# Fitting a helical minibinder to an arabinose-binding domain

A phenylalanine lay exposed on a strand of our target, with a methionine and a histidine further across the site. The target was an AraC-type arabinose-binding/dimerisation domain-containing protein from Betaproteobacteria, and the binder was a helical miniprotein of 73 residues. Every structure here was computed, and every verdict on binding was a prediction from a modelled interface, never a measurement.

Target sequence: MALSHAKSGDLVSINDVADALASNGSATLVRDDHIEIFRLVLNAGATMQEHSAAGAMTVQCLSGEVDFSCHGRTRTLRPGSLIYLNDAAPHALHSKQESILLVTLILHRK

Starting binder: MEEEKRKYFKTALEFIGHQVGKNSEEYKELKKLLKNGKFKEFAEAFESLRKERGNEDAPFEIAYRLVEKELNQ

Backbone model:
């Protein structure tokens, strides 16, 4: 069963940490031909090995603290900051504490 | 090397869990396969899950890219 996505005009709640942690995962919140938005929930000490996604992206920290590695350097994401990556840029993550990230992808149109 | 492959499969499992929920039976089966070093079986089970859900969302696509080489054996 596919997760339900917001429709145009829907209000999406992204800051409910308790619901995010209770669902034990992130969810794709929005997906259409141009944009995908998903929430990523990481336990303290979690490592996401180097990977890439199709499309340019932003990664915004909503809570917690995450070391974000890309382009040969590591930056620390905290609430109030985000990182922009160009299309398919490889990146890796290490959460220093329980963290919630909001990821927005700019998708290639078919 | 199998240790390195396990790290990438663990990352794939994390993205899968984010999409289907870590309490789901699908996640638990994939986790068991990974614990037992069953990488090909993991990739096959995930591909079946992906096809069943008809889902092209980024977490599944990222996970697929991390494990797809096992499907080409």
């Amino acid at each position: 069963m596919a997760l339900s996505h917001a429709k145009s005009g829907d209000l999406v709640s992204i800051n409910d940490v308790a619901d995010a942690l209770a669902s034990n995962g992130s969810a794709t919140l929005v997906r259409d031909d141009h944009i995908e938005i998903f929430r990523l929930v990481l336990n303290a000490g979690a490592t996401m090995q180097e990977h890439s996604a199709a499309g340019a992206m932003t990664v915004q920290c909503l809570s917690g603290e995450v070391d974000f590695s890309c382009h040969g350097r590591t930056r620390t994401l905290r609430p109030g900051s985000l990182i922009y990556l160009n299309d398919a840029a490889p990146h890796a993550l290490h959460s220093k504490q329980e963290s919630i990230l909001l990821v927005t992808l700019i998708l290639h149109r078919k | 090397m199998e240790e390195e492959k396990r790290k990438y499969f663990k990352t794939a499992l994390e993205f899968i869990g984010h999409q289907v929920g870590k309490n789901s039976e699908e996640y638990k089966e994939l986790k068991k396969l990974l614990k037992n070093g069953k990488f090909k079986e993991f990739a096959e089970a995930f591909e079946s899950l992906r096809k069943e859900r008809g889902n092209e969302d980024a977490p599944f696509e990222i996970a697929y890219r991390l494990v797809e080489k096992e499907l080409n054996q």

That phenylalanine was the target's Phe38. The binder's fourth helix rested on it and on His51, while its first helix ran past the target's Gln49, Met48 and Leu40. A binder loop faced Arg31 and Glu36. Each mutant was built on the best design so far, which I'll call the template, and every swap was in the binder.

## The strands around Phe38

Once Tyr8→Asn/Glu14→Arg/Ala58→Glu/Pro59→Glu was introduced, the design became a weaker binder in the prediction. The pose shifted, and Asn8 all but let go of the target's Gln49. Glu58 reached the target's Leu105 and Leu107, but Glu59 sat beside its Glu36, where like charges may have outweighed the new hydrogen bonds.

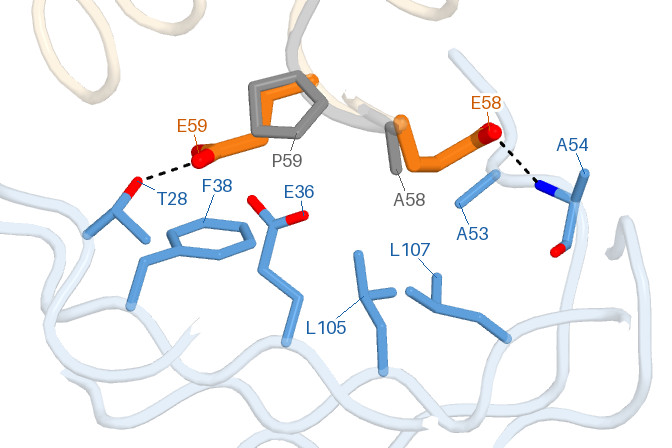
Ala58→Glu/Pro59→Glu near the target's Glu36, Phe38 and Leu105, with the old binder overlaid on the new pose, old side chains gray, new ones orange and target residues blue. In every panel, a dashed line is a polar contact in that particular model; the text follows the consensus of the predictions, so the two can differ.

His18→Val/Gln19→Asp left the predicted hold on the target tighter, and this mutant became the template. His18 had lain against the target's Leu40 and Val41. Val18 settled instead on Ala27 and Phe38, and its backbone hydrogen bond moved from Ser26 to Thr28, which Asp19 also bonded. A compact, branched side chain plausibly suited this strand edge, though the swaps shared the credit.

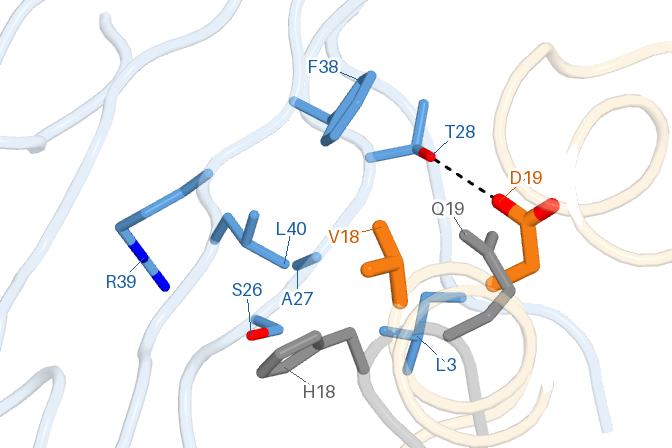
His18→Val/Gln19→Asp beside the target's Ser26, Ala27, Thr28 and Phe38.

## The Met48 patch

Thr11→Ile/Glu14→Ser, when placed in the template, shifted predicted binding sharply for the worse. Both original residues had leaned on the target's Met48, and Thr11 had hydrogen-bonded to the backbone of Gln49. Isoleucine has no hydroxyl for that bond, and serine offers little surface. With no reliable pose for the mutant, however, these remained guesses.

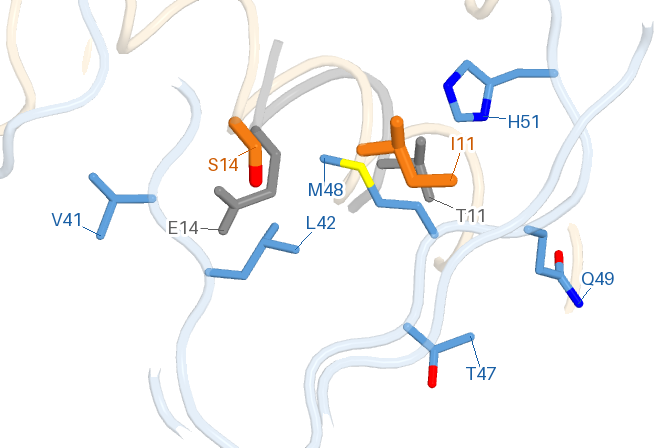
Thr11→Ile/Glu14→Ser near the target's Met48, Gln49 and His51.

Following Lys7→Ala/Glu14→Ile, predicted binding was enhanced, and both swaps were kept. Ala7 still touched the target's Gln49, as lysine had. Glu14 had met only Met48, whereas Ile14 covered Leu42 too. Replacing a charge with hydrocarbon beside those greasy residues was the likelier explanation, although it was never tested alone.

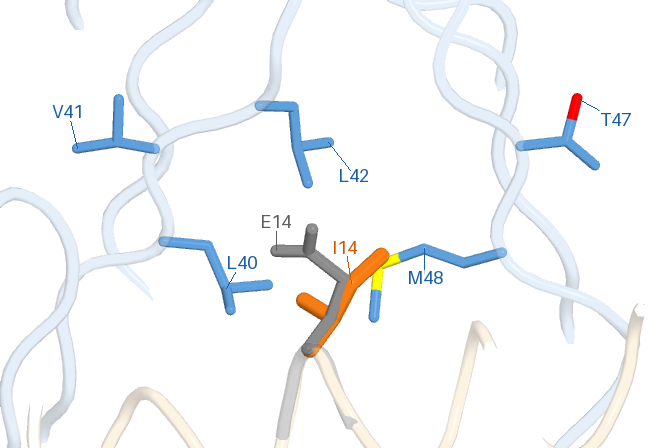
Glu14→Ile against the target's Leu42 and Met48.

## The charged rim and His51

On this prediction, Tyr8→Phe/Asn55→Asp/Asp57→Glu would make binding about the same, so the template stayed. Phe8 lay on the target's Gln49 just as tyrosine had, and position 55 made no lasting contact. Glu57 gave up the aspartate's salt bridge to the target's Arg31 and hydrogen bond to His5, but it also escaped the like charge of Glu36. Perhaps those effects cancelled.

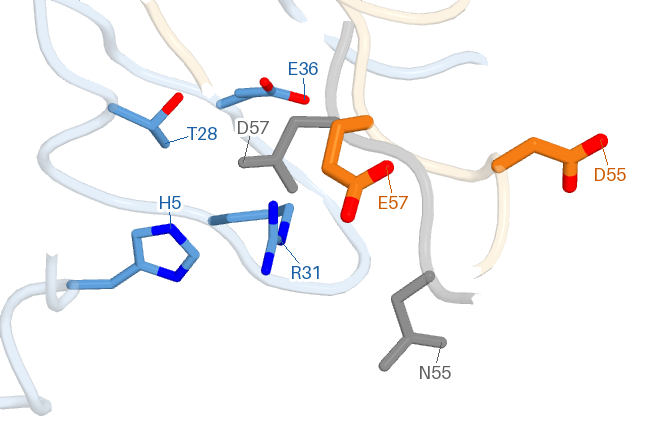
Asp57→Glu/Asn55→Asp near the target's His5, Arg31 and Glu36.

Once Phe15→Tyr/Asp57→Ser was introduced, the modelled binder was neither appreciably tighter nor weaker, and the pair was set aside. Tyr15 kept the ring's contacts with the target's Phe38, Met48 and His51, and added a hydrogen bond to His51. Ser57 largely withdrew from Arg31 and Glu36, shedding attraction and repulsion together.

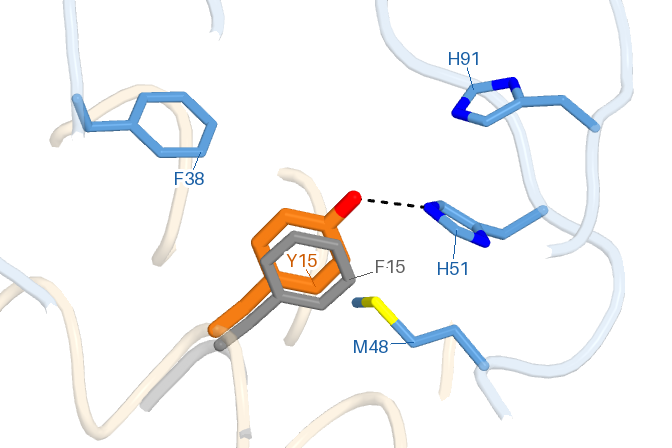
Phe15→Tyr among the target's Phe38, Met48 and His51.

Ala7→Gln/Asn23→Thr/Leu66→Gln left the predicted grip far looser than the template's. Gln7 stayed on the target's Gln49, and Thr23 bonded to its Asn24. Gln66 traded leucine's contact with His51 for a hydrogen bond to the backbone of Glu50. I suspected that new polar bonds were poor payment for uncovering the histidine ring.

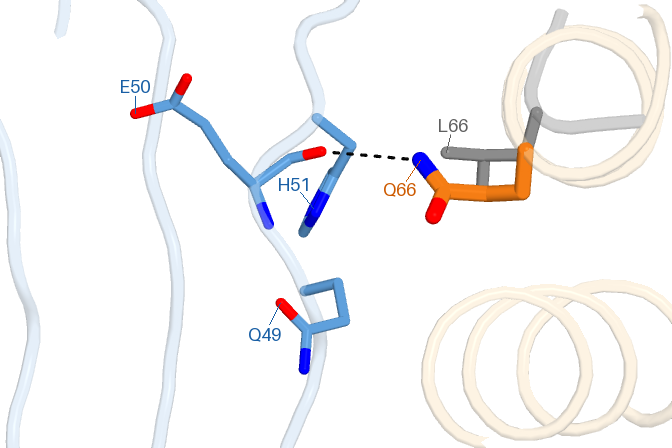
Leu66→Gln beside the target's Glu50 and His51.

## Along the strand edges

Gly17→Pro/Ala58→Gln, when placed in the template, left predicted binding roughly where it was, and was not kept. Pro17, like glycine, only grazed the target's Ser26. Gln58 retained the backbone hydrogen bond to Glu36 and stretched to Leu105, while the binder's Leu66 slipped off His51. Gains and losses may have balanced.

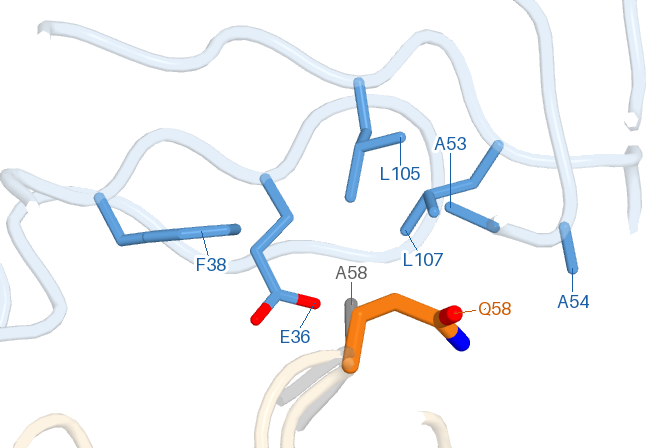
Ala58→Gln near the target's Glu36, Phe38 and Leu105.

Following Tyr8→Ile/Phe15→Lys/Val18→Thr/Glu56→Asp, predicted binding was greatly reduced. No trustworthy pose emerged, so we could reason only from the template. There, the binder's Phe15 and Val18 both covered the target's Phe38. Bringing a charge and a hydroxyl to that nonpolar surface was a plausible cause, though the other swaps could have contributed.

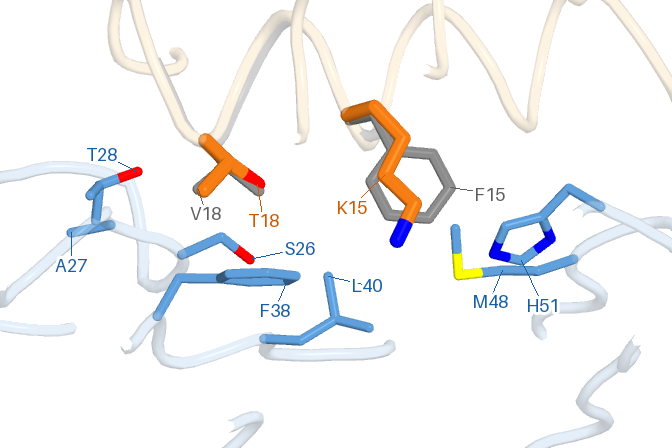
Val18→Thr/Phe15→Lys near the target's Ala27, Phe38, Met48 and His51.

On this prediction, Ala7→His/Tyr8→Phe/Gly17→His/Asp57→Gln would make binding much weaker. His7 and Phe8 still met the target's Gln49, His17 reached Ser26, and Gln57 lost the bonds to Arg31 and His5. But Phe8 and the loss of those bonds had been tolerated earlier. That cast some suspicion on the bulky histidines, although the contacts did not explain the drop.

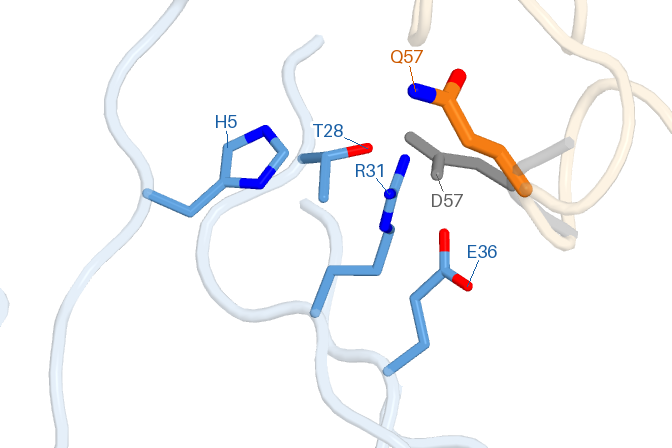
Asp57→Gln near the target's His5, Arg31 and Glu36.

Once Asn55→Gly/Ala58→Gln was introduced, the binder was computed to be about as tight as before, and the template stood. Position 55 remained clear of the target, and Gln58 spread over its Glu36, Leu105 and Leu107. Meanwhile the binder's Asp19 drew near the like charge of Glu36. Again, a longer reach from position 58 brought no evident benefit.

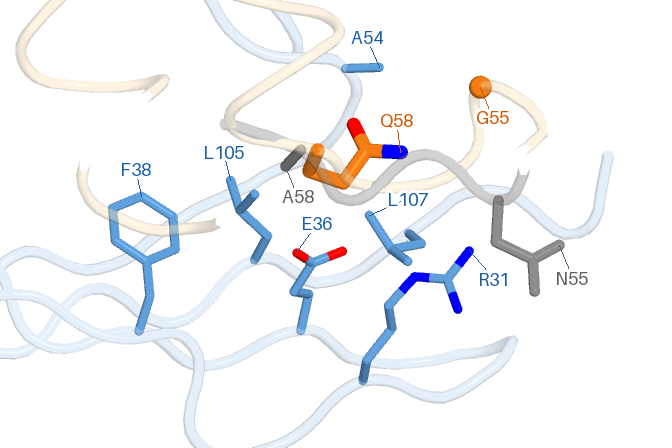
Ala58→Gln/Asn55→Gly near the target's Arg31, Glu36, Leu105 and Leu107.

## Around the His51 ring

Phe15→Tyr/Asp57→Ser/Leu66→Ile left the modelled hold tighter, and all three swaps entered the template. Tyr15 again hydrogen-bonded to the target's His51, and Ser57 again retreated from the charged rim. Because that pair alone had been neutral, Ile66 made the difference in this background. It touched His51 as leucine had, but the binder's Thr11 now met the ring and Ile62 left it, suggesting a subtle repacking.

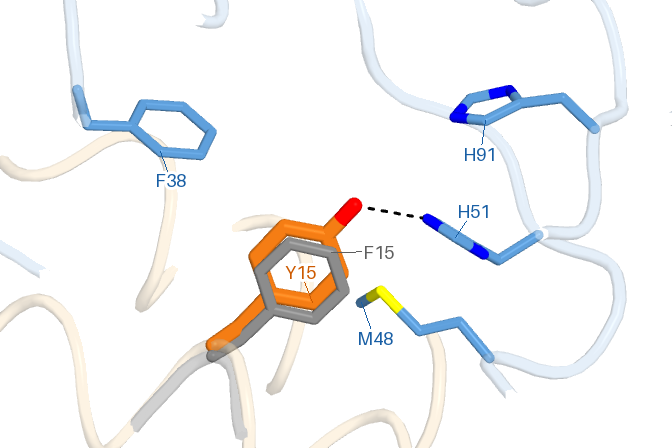
Phe15→Tyr with the target's Phe38, Met48, His51 and His91.

Tyr15→Arg/Lys22→Arg/Asn23→Pro/Arg53→Lys, when placed in the template, moved predicted binding a long way in the unfavorable direction. Arg15 kept only the target's Phe38, abandoning Met48 and His51. Arg22 and Pro23 found the target's Asn43 and Asn24, while Lys53 stayed out of contact. Losing the aromatic bridge across the site seemed the likeliest cost, echoing the mutant with lysine there.

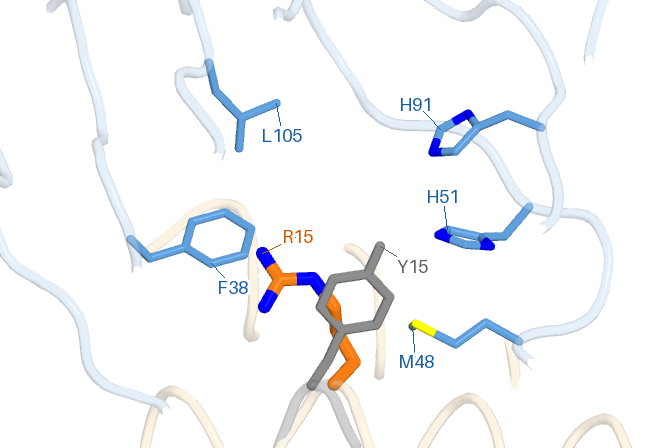
Tyr15→Arg among the target's Phe38, Met48 and His51.

Following Lys22→Asn/Ile66→Tyr, modelled binding was markedly reduced. Asn22 gained a hydrogen bond to the backbone of the target's Ser26, and Tyr66 gained one to that of Ser52 while still touching His51. Tyrosine may have been too large for the spot isoleucine had filled, but the contacts themselves showed no cause.

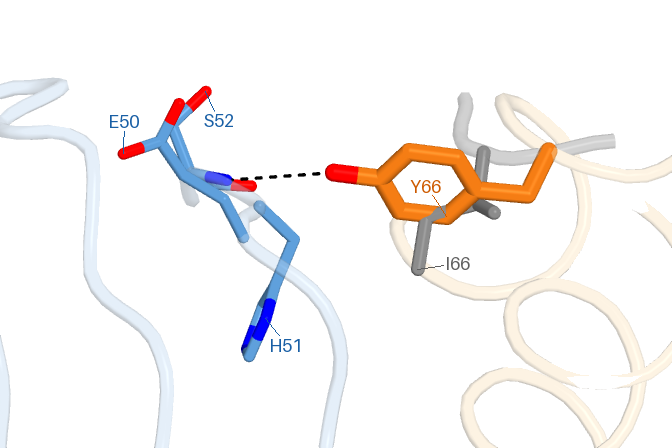
Ile66→Tyr beside the target's Glu50, His51 and Ser52.

## The nonpolar face from Met48 to Phe38

On this prediction, Tyr8→Asn/Ile14→Asn/Pro59→Ala would make binding far weaker. Asn8 still reached the target's Gln49, but Asn14 lost Leu42 and Ala59 no longer covered Phe38. Nonpolar contact had thinned in both helices, and new hydrogen bonds from the binder's loop backbone to the target's Arg31 apparently could not compensate.

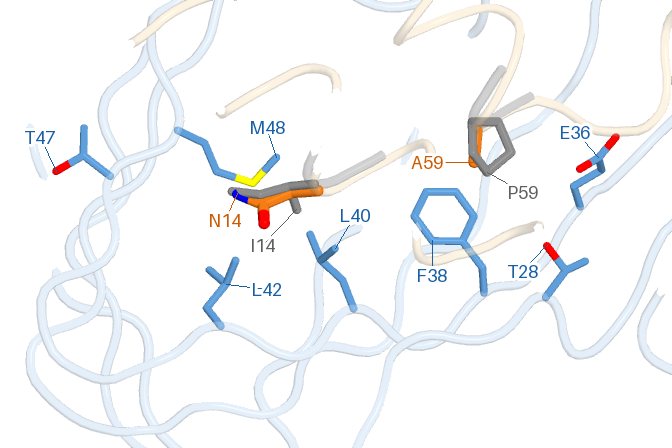
Ile14→Asn/Pro59→Ala near the target's Phe38, Leu42 and Met48.

Once Val18→Met/Ile66→Leu was introduced, the predicted binder became weaker. Met18 kept valine's neighbors, the target's Ser26, Ala27 and Phe38, and Leu66 stayed on His51. Elsewhere, the binder's Ile14 lost Leu42 and Ala58 lost its side-on contact with Glu36. The result fitted the earlier advantage of isoleucine at 66, although methionine may have shared the blame.

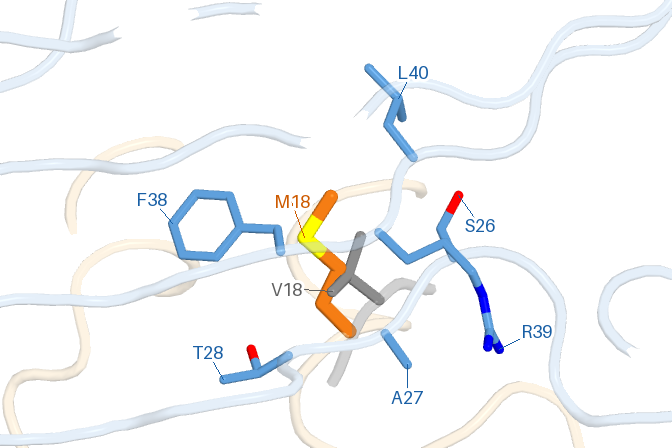
Val18→Met against the target's Ser26, Ala27, Thr28 and Phe38.

Lys5→Met/Lys22→Glu/Ser24→Thr/Pro59→Leu left the predicted hold tighter, and these swaps were carried forward. Of the new residues, only Leu59 steadily touched the target, lying on Phe38 as proline had. Val18 regained its backbone bond to the target's Thr28, while Ile14 came off Leu42. Leucine may have fitted the ring better, but indirect effects of the other swaps could not be excluded.

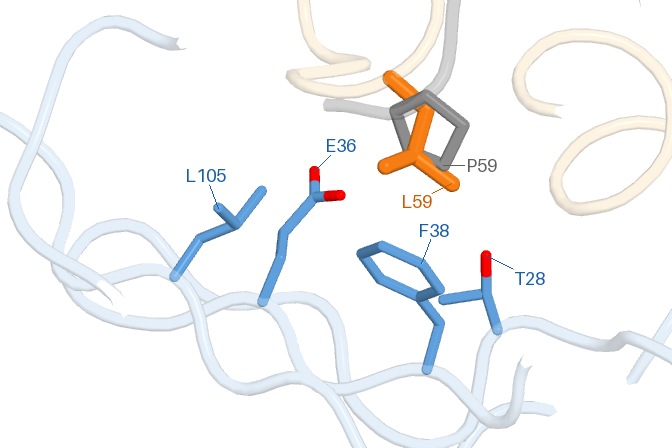
Pro59→Leu near the target's Thr28, Glu36, Phe38 and Leu105.

## What the site asked for

That mutant was the best design overall, predicted to bind far better than the start, with a confidently modelled interface.

Final binder: MEEEMRAYFKTALIYIGVDVGENTEEYKELKKLLKNGKFKEFAEAFESLRKERGNESALFEIAYRIVEKELNQ

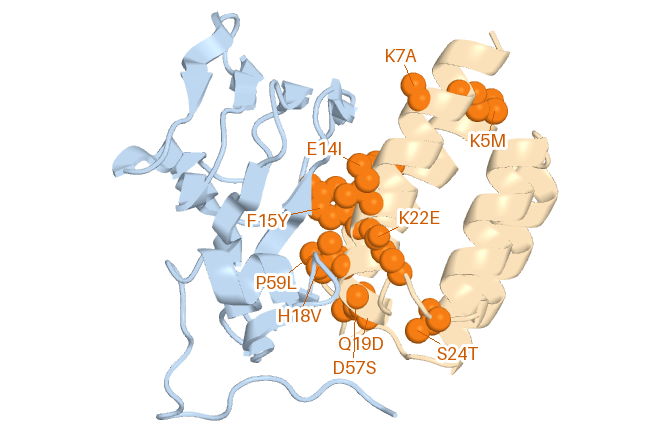
The whole final complex, with the target pale blue, the binder pale orange and side chains that differ from the start as orange spheres.

Since the swaps came in groups, most preferences were inferences. The predictions favored nonpolar cover for the target's Phe38, Met48 and His51. An aromatic residue at binder position 15 spanned all three, with tyrosine adding a hydrogen bond to His51. Around it, they favored isoleucine at 14 on Met48, valine at 18 and leucine at 59 on Phe38, and isoleucine at 66 on His51.

A few polar contacts completed the favored design. The binder's Thr11 bonded to the backbone of the target's Gln49, which Ala7 and Tyr8 also touched. The backbones of Val18 and Ala58 bonded to Thr28 and Glu36, and Asp19 ended in a salt bridge with Arg31. The charge at position 57 appeared dispensable.

The predictions argued against lysine or arginine at 15, small polar residues at 14, an acid or alanine at 59, and glutamine or tyrosine at 66. Above all, they discouraged giving up close nonpolar contact for extra hydrogen bonds at the rim.